# Mutating a nanobody against a 2Fe-2S domain protein

The target is a 2Fe-2S iron-sulfur cluster binding domain-containing protein from Pseudomonadota.

Target sequence: MPTVVYVQPDGTREEIQVPVGYSVMEGATMNGIAGIEAECGGACSCATCHAYIDPAWADRLPEMEDIEDAMLDSANERRETSRLTCQISVTEELDGLTVTVVPPY

Starting nanobody, numbered sequentially: QVQLQESGGGLVQPGGSLRLSCAASGSISGIDAMGWYRQVPGKERELVATILDEGPPMFADSARGRFTISRGNAKNTVYLQMNNLKPEDTAVYYCWSRKAGRYLLYTWGQGTQVTVSS

Predicted complex (target, then binder):
Amino acid sequence: MPTVVYVQPDGTREEIQVPVGYSVMEGATMNGIAGIEAECGGACSCATCHAYIDPAWADRLPEMEDIEDAMLDSANERRETSRLTCQISVTEELDGLTVTVVPPY
Amino acid sequence: QVQLQESGGGLVQPGGSLRLSCAASGSISGIDAMGWYRQVPGKERELVATILDEGPPMFADSARGRFTISRGNAKNTVYLQMNNLKPEDTAVYYCWSRKAGRYLLYTWGQGTQVTVSS
């Protein structure tokens, strides 16, 4: 079962097992990870599931769709490593995927 | 456009049971997951239980061992069986569904109130 590592702004690491086929946001909300939310249902209609992808993992993720890119423009503190975690499905190849939580404000 | 309709909520005493139902209608082709979130006022939503087309169901620690999730025959209905209910289970329970395609598209129901009170 793949492990996703959620890093809080204070550096605290929370390692969560997330089964293949679930999104990174679903893993976060099932396990109470503060700062990743599904406020609008995670359909790219808001940026509450925004996180920074650890650069070691960025090349291993699926390419960002235009709707995700557009929604990230409204996200707090967008960076080159920004993704919406509702759009990242966990796979066996992503075991150890590390993301940093972006506080919504 | 997917529409979700929850039913089965209500008032129950501690130790009791409830069965929630959620029916999906509309453009349901492509739904690959359904499940339940719950929300206590003043708190963030918690993903309680999910079921994928392929793979085992998943449960939050707070639900594991007490809740079960199943799908109806046509895979457009999901059920949450909640047993040995506790006051901390009091919340609005939202059905959700996910369509897989070019991107993941989530849909929510309007929610059904579950109240566990002596």

All structures here, and all verdicts on binding, are computed rather than measured.

## Trp96→Tyr/Arg98→His/Tyr106→Arg

If built, would this candidate be predicted to outbind the starting nanobody?

Result: Probably not; it falls far short.

No reliable pose emerges. Three CDR3 contacts with the target's Glu26 change at once: Trp96's packing, Arg98's salt bridge and Tyr106's hydrogen bond. Histidine, shorter and mostly uncharged, is unlikely to replace that bridge.

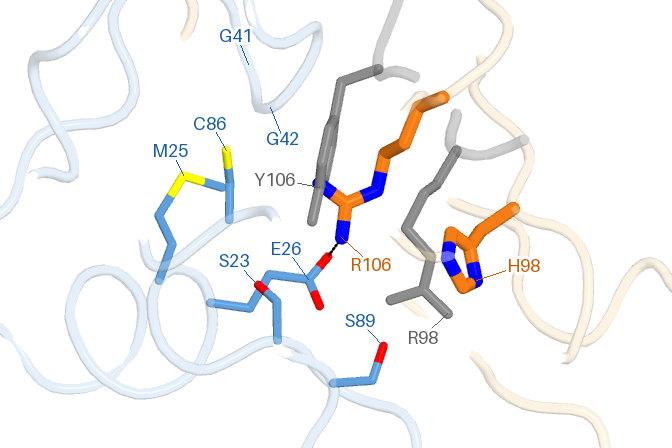
Tyr106→Arg and Arg98→His near Met25 and Glu26, with old side chains gray, new ones orange and target residues blue. Each close-up shows one of several predicted models, with close polar atoms joined by dashes; only those that persist from model to model count as bonds in the text.

## Leu52→Tyr/Leu104→Ser

What affinity change is expected here?

Result: A large decrease.

The model cannot place this candidate with confidence. In CDR2, Leu52 rests against the target's Gly21 and Tyr22, where a ring may not fit. CDR3's Leu104 bonds to target Gln87 through its backbone, which serine could also do.

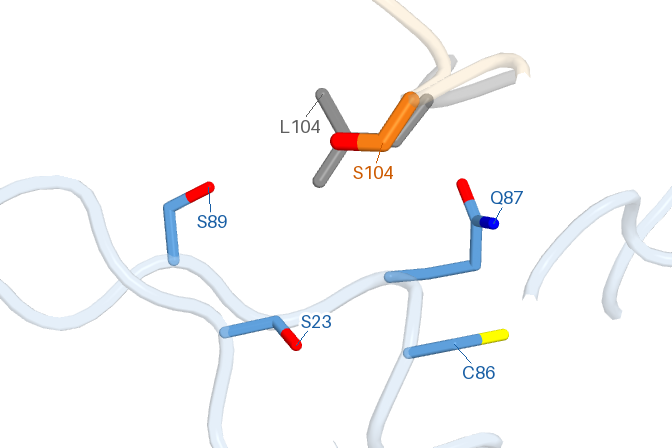
Leu104→Ser near the target's Cys86 and Gln87.

## Tyr103→Gln/Leu105→Trp

Which word fits the predicted binding: stronger or weaker?

Result: Neither; about equal.

In CDR3, glutamine keeps tyrosine's contact with target Ile67 and adds Glu65. Tryptophan lies against target Ala43 and Ile67, whereas leucine only grazes Ala43. The extra contact brings no clear benefit, so neither mutation stays.

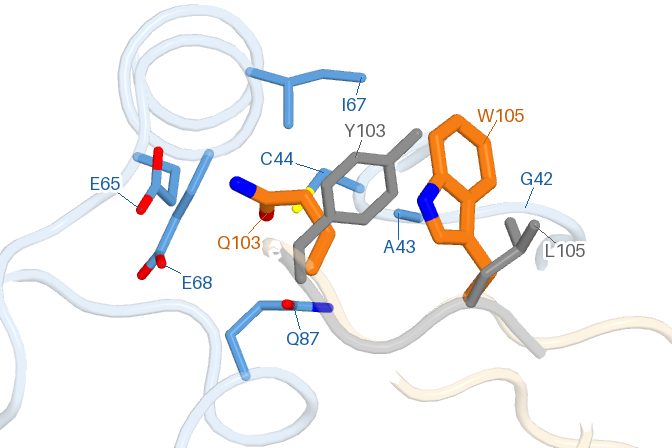
Tyr103→Gln and Leu105→Trp near the target's Ala43, Glu65 and Ile67.

## Leu52→Phe/Leu104→Ser/Leu105→Met

Which way does modelled binding move?

Result: Sharply downward.

There is no dependable pose. Leu105 has little contact to lose, so suspicion falls on the features shared with the earlier loss: a ring at 52 and serine at 104. These candidates cannot separate the two.

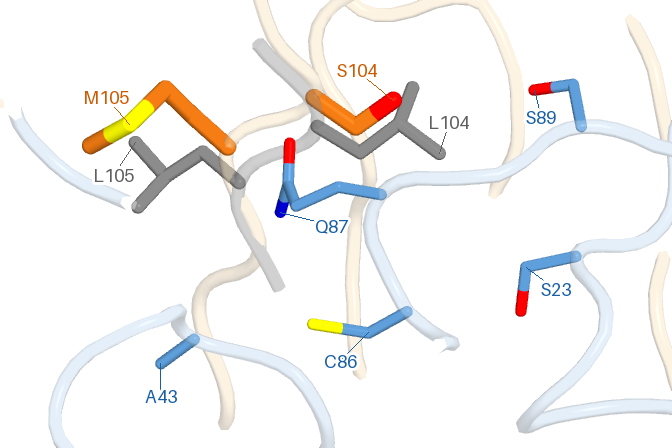
Leu104→Ser and Leu105→Met near the target's Ala43 and Gln87.

## Ile51→Thr/Pro57→Val

Does this pair reduce predicted binding?

Result: No, it increases it.

Both CDR2 positions only brush the target's Tyr22, before and after, but neighbouring Pro56 now meets target Pro19. Removing a rigid proline may let the loop settle differently, though neither mutation is tested alone. This becomes the best design so far.

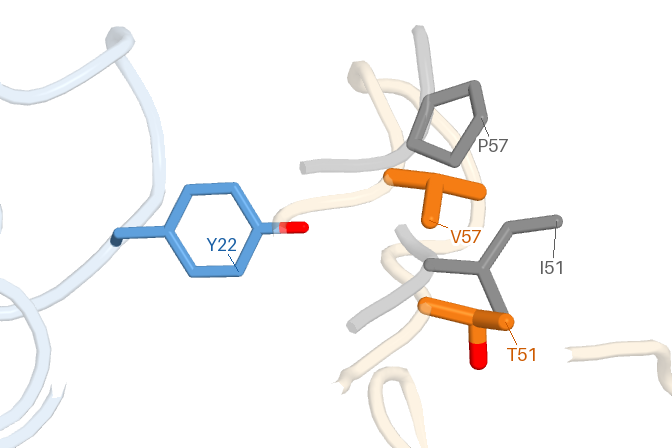
Pro57→Val and Ile51→Thr beside the target's Tyr22.

## Arg98→Thr/Leu105→Val

Would this candidate be expected to beat the best design so far?

Result: Probably not; it trails badly.

No convincing complex forms. Threonine is too short and neutral to reproduce Arg98's salt bridge to target Glu26, and probably misses its hydrogen bond to Gly21's backbone. Valine also shortens Leu105, which now lies against target Gly42 and Ala43.

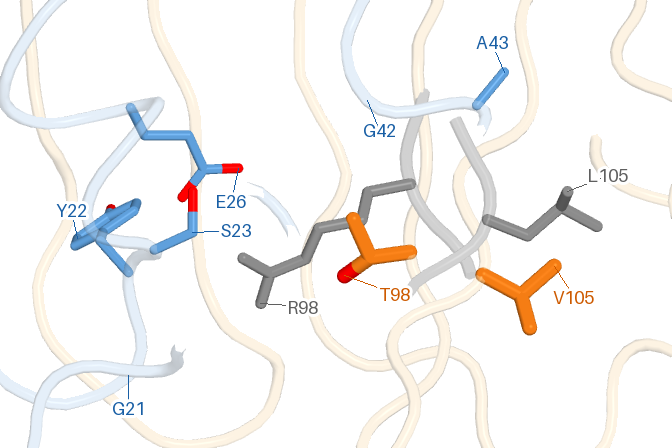
Arg98→Thr and Leu105→Val near the target's Gly21, Glu26 and Ala43.

## Leu105→Ile/Tyr106→Asn

How is affinity expected to change?

Result: It drops steeply.

Tyr106 hydrogen-bonds to the target's Ser23 and Glu26 and sits against Met25 and Cys86; the smaller asparagine engages only Gly41. Isoleucine keeps target Ala43 but loses Gly42. The binder's framework residues Tyr37 and Leu47 also shed contacts, suggesting a wider shift.

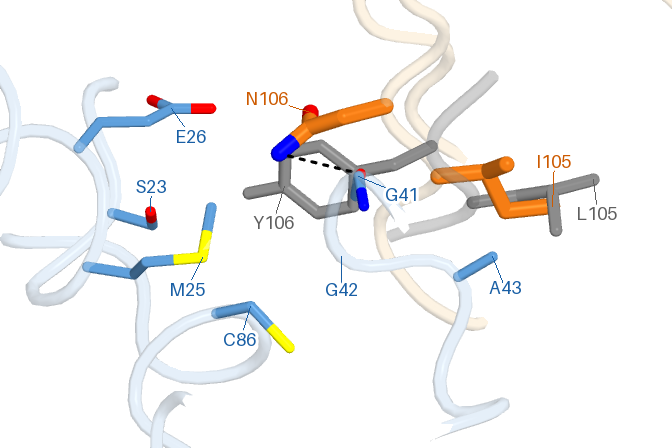
Tyr106→Asn and Leu105→Ile near the target's Glu26, Gly41 and Ala43.

## Leu52→Ala/Arg98→Lys

Is the computed binding stronger or weaker?

Result: Weaker.

Lysine, also long and positive, preserves arginine's bonds to target Gly21 and Glu26. Alanine still touches target Tyr22 but no longer reaches Gly21. That lost packing may be the cost, although lysine could also be an imperfect substitute.

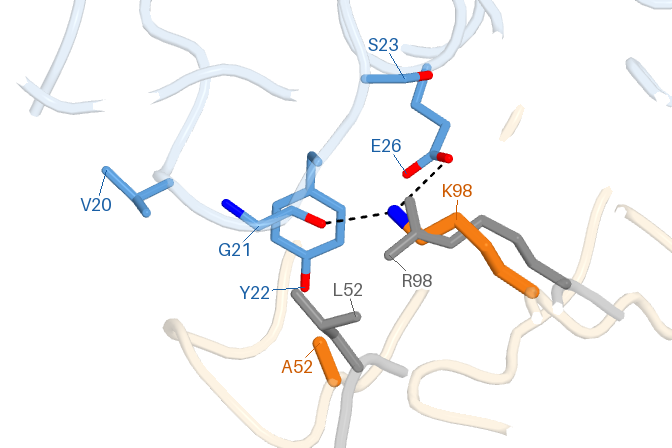
Arg98→Lys and Leu52→Ala near the target's Gly21, Tyr22 and Glu26.

## Pro56→Ser/Phe59→Leu/Arg102→Tyr

In which direction does predicted binding go?

Result: Downward.

In CDR2, Ser56 keeps the backbone bond to target Tyr22 but gives up proline's contact with Pro19; position 59 still just skims target Met30. In CDR3, neutral tyrosine forfeits Arg102's salt bridge to target Glu65. These losses apparently outweigh new contacts from the binder's Thr50 and Met58.

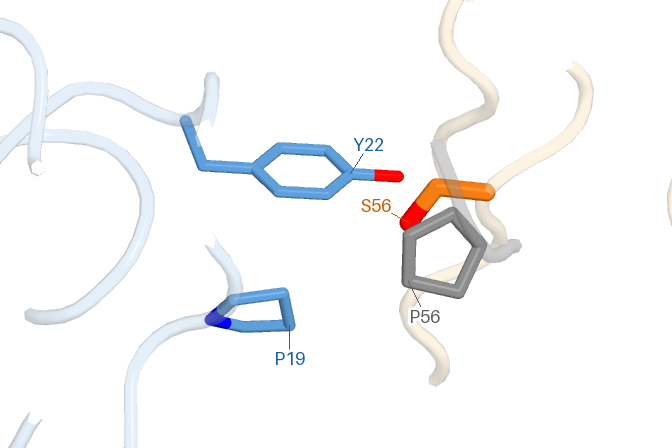
Pro56→Ser beside the target's Pro19 and Tyr22.

## Thr50→Ala/Phe59→Ile/Leu104→Ser

Do these mutations lower modelled binding?

Result: No, they raise it.

CDR2's Ala50 keeps threonine's packing on target Tyr22 and adds a backbone hydrogen bond, perhaps because it is smaller. Ile59 remains peripheral, and Ser104 retains the backbone bond to target Gln87. The binder's Met58 reaches target Glu26, while Leu105 and Tyr106 lose some contacts.

All three carry forward. Since serine is tolerated here, the rings at 52 look likelier to explain the earlier losses.

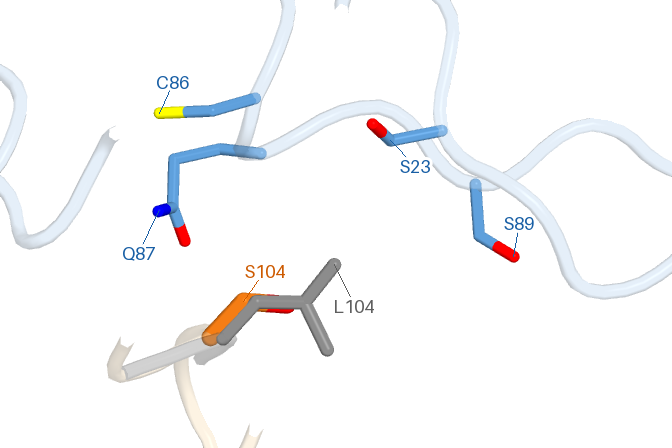
Leu104→Ser near the target's Ser23 and Gln87.

## Leu52→Phe/Arg98→Ile/Tyr106→Trp

Once made, should this candidate outbind the best design so far, by prediction?

Result: Probably not, by a wide margin.

Its placement is too uncertain to read. Isoleucine cannot form a salt bridge with target Glu26, a ring returns beside target Tyr22, and tryptophan may crowd the space by target Met25 and Cys86. Any of these could be responsible.

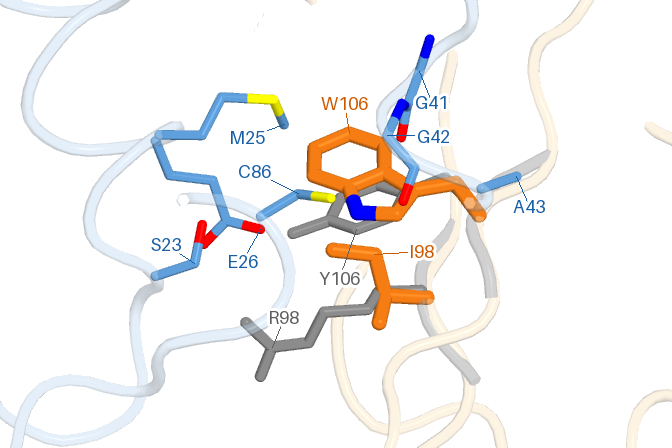
Tyr106→Trp and Arg98→Ile, laid onto the earlier design's pose, near the target's Met25 and Glu26.

## Tyr103→Phe/Tyr106→His

What is the expected effect on affinity?

Result: An increase.

Without the hydroxyl, the ring at 103 extends its contact from target Ile67 to Glu68, Met71 and Gln87, a partly greasy patch suited to phenylalanine. His106 keeps only target Cys86, so tyrosine's hydrogen bonds to Ser23 and Glu26 appear dispensable here. The credit cannot be divided, and both mutations join the best design so far.

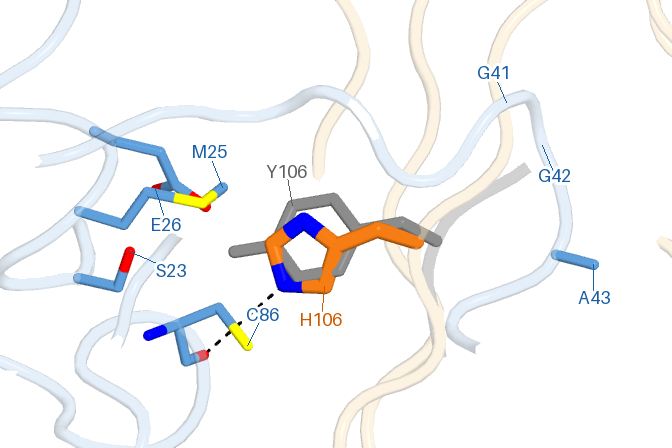
Tyr106→His near the target's Ser23, Glu26 and Cys86.

## Glu54→Gly/Ile59→Phe

Stronger or weaker: which describes the modelled binding?

Result: Neither; it is about level.

CDR2's position 54 has no lasting contact either way, and both residues at 59 only graze target Met30. The binder's Leu52 gains a backbone bond to target Tyr22 while Met58 loses Glu26. The pair is not kept.

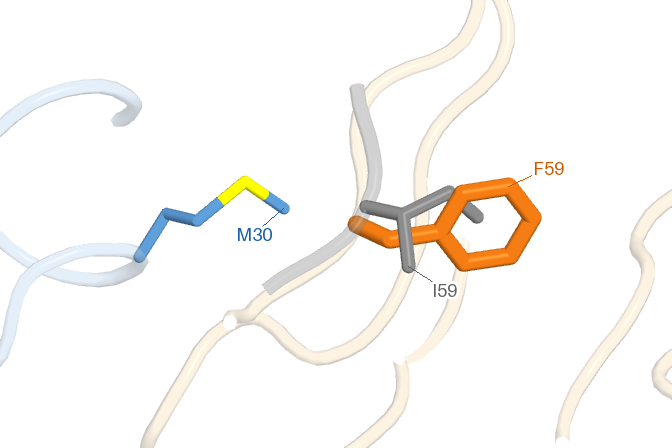
Ile59→Phe beside the target's Met30.

## Ile28→Thr/Leu105→Tyr

Where does computed binding move?

Result: Nowhere; it stays flat.

Position 28, in CDR1, makes no steady contact as either residue. Leu105 has by now lost its hold on the target, and the longer tyrosine reaches target Ile67. As with tryptophan, that brings no evident gain, and both mutations are dropped.

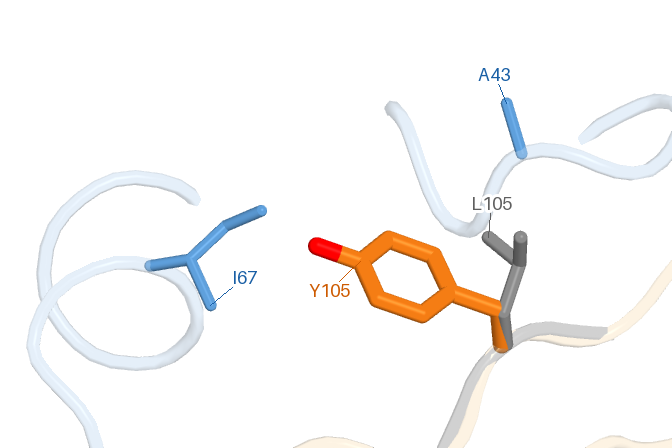
Leu105→Tyr near the target's Ala43 and Ile67.

## Pro56→Tyr/Arg98→Trp

Is this pair predicted to reduce binding?

Result: Yes, greatly.

The model finds no trustworthy arrangement. Tryptophan removes the positive charge facing target Glu26, while tyrosine replaces the compact proline against target Pro19. Every candidate lacking a basic, charged residue at 98 loses its pose, though each carries other mutations.

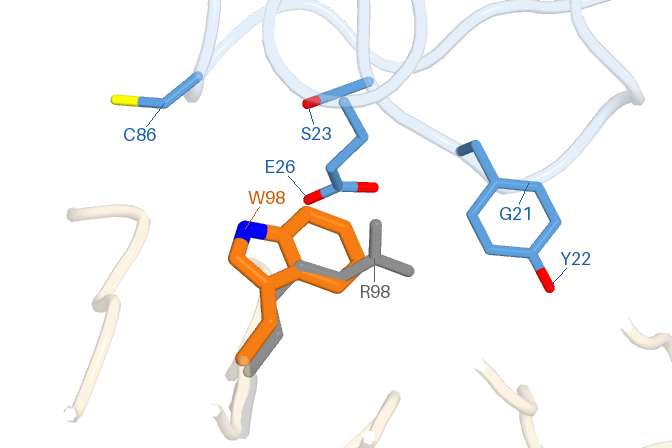
Arg98→Trp, laid onto the earlier design's pose, near the target's Gly21 and Glu26.

## Trp96→His/His106→Arg

Would this candidate, if produced, be predicted to overtake the best design so far?

Result: Probably not; it lags far behind.

Arg106 trades contact with target Cys86 for Met25 and a salt bridge to Glu26. However, His96 scarcely reaches Glu26, which tryptophan's broad ring covers, and framework Glu44 loses its bond to target Gly35's backbone. An added salt bridge apparently cannot offset these losses.

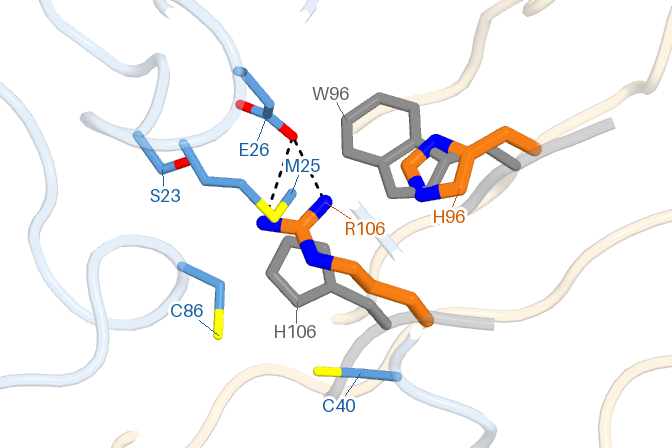
His106→Arg and Trp96→His near the target's Met25, Glu26 and Cys86.

## Leu52→Thr/His106→Phe/Thr107→Ile

What change in affinity is predicted?

Result: A steep decline.

No credible pose remains. Threonine puts a shorter, polar side chain against target Gly21 and Tyr22, phenylalanine replaces the polar ring by target Cys86, and CDR3's Thr107 has only a glancing contact with target Gly42 to lose. The cause is unresolved, but every candidate that replaces Leu52 fares worse.

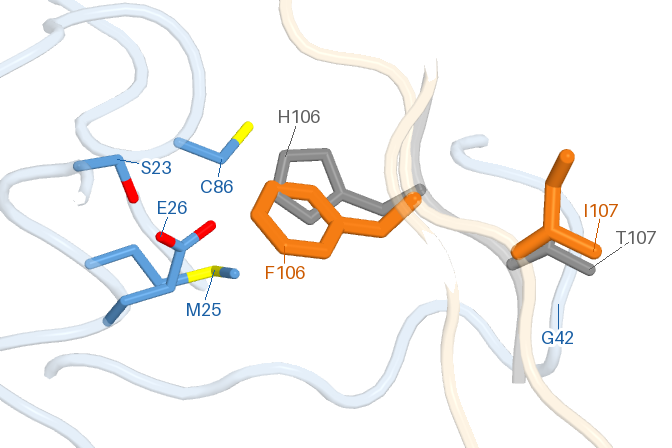
His106→Phe and Thr107→Ile, laid onto the earlier design's pose, near the target's Gly42 and Cys86.

## Ile28→Thr/Ile59→Phe/Leu105→Tyr

Does predicted binding come out stronger or weaker?

Result: Neither; much the same.

Thr28 stays clear of the target, Phe59 skims target Met30, and Tyr105 again meets target Ile67. Mutations from two neutral candidates remain neutral together, and none is retained.

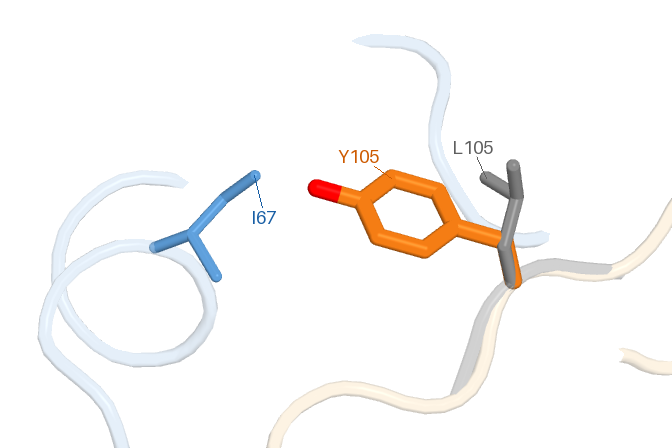
Leu105→Tyr beside the target's Ile67.

## What the target wants from a binder

The best design overall carries Thr50→Ala/Ile51→Thr/Pro57→Val/Phe59→Ile/Tyr103→Phe/Leu104→Ser/Tyr106→His. It is predicted to bind far better than the starting nanobody, with moderate confidence in its interface.

Final sequence: QVQLQESGGGLVQPGGSLRLSCAASGSISGIDAMGWYRQVPGKERELVAATLDEGPVMIADSARGRFTISRGNAKNTVYLQMNNLKPEDTAVYYCWSRKAGRFSLHTWGQGTQVTVSS

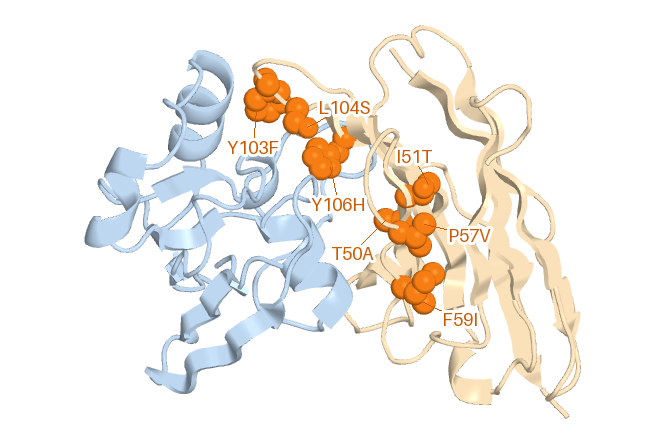
The final complex, target pale blue and binder pale orange, with side chains that differ from the start as orange spheres.

The predictions favor a long, positive side chain at binder position 98 and a broad ring at 96, both meeting target Glu26. Around target Pro19, Gly21 and Tyr22, they favor a snug, nonpolar CDR2: small Ala50, medium-sized Leu52, Pro56 and Met58. In CDR3, they favor Phe103 against target Ile67 and Met71, paired with His106 by Cys86, and keeping Arg102 near Glu65. Position 104 bonds through its backbone and accepts serine. The unmutated framework residues Tyr37, Glu44, Leu47 and Trp108 complete the interface.

The predictions argue against removing the charge at 98, replacing Leu52, shrinking Trp96, or putting arginine, asparagine, tryptophan or phenylalanine at 106, and they show little return from changes at 28, 54 or 105. Because mutations always come in groups, each single-position preference is an inference.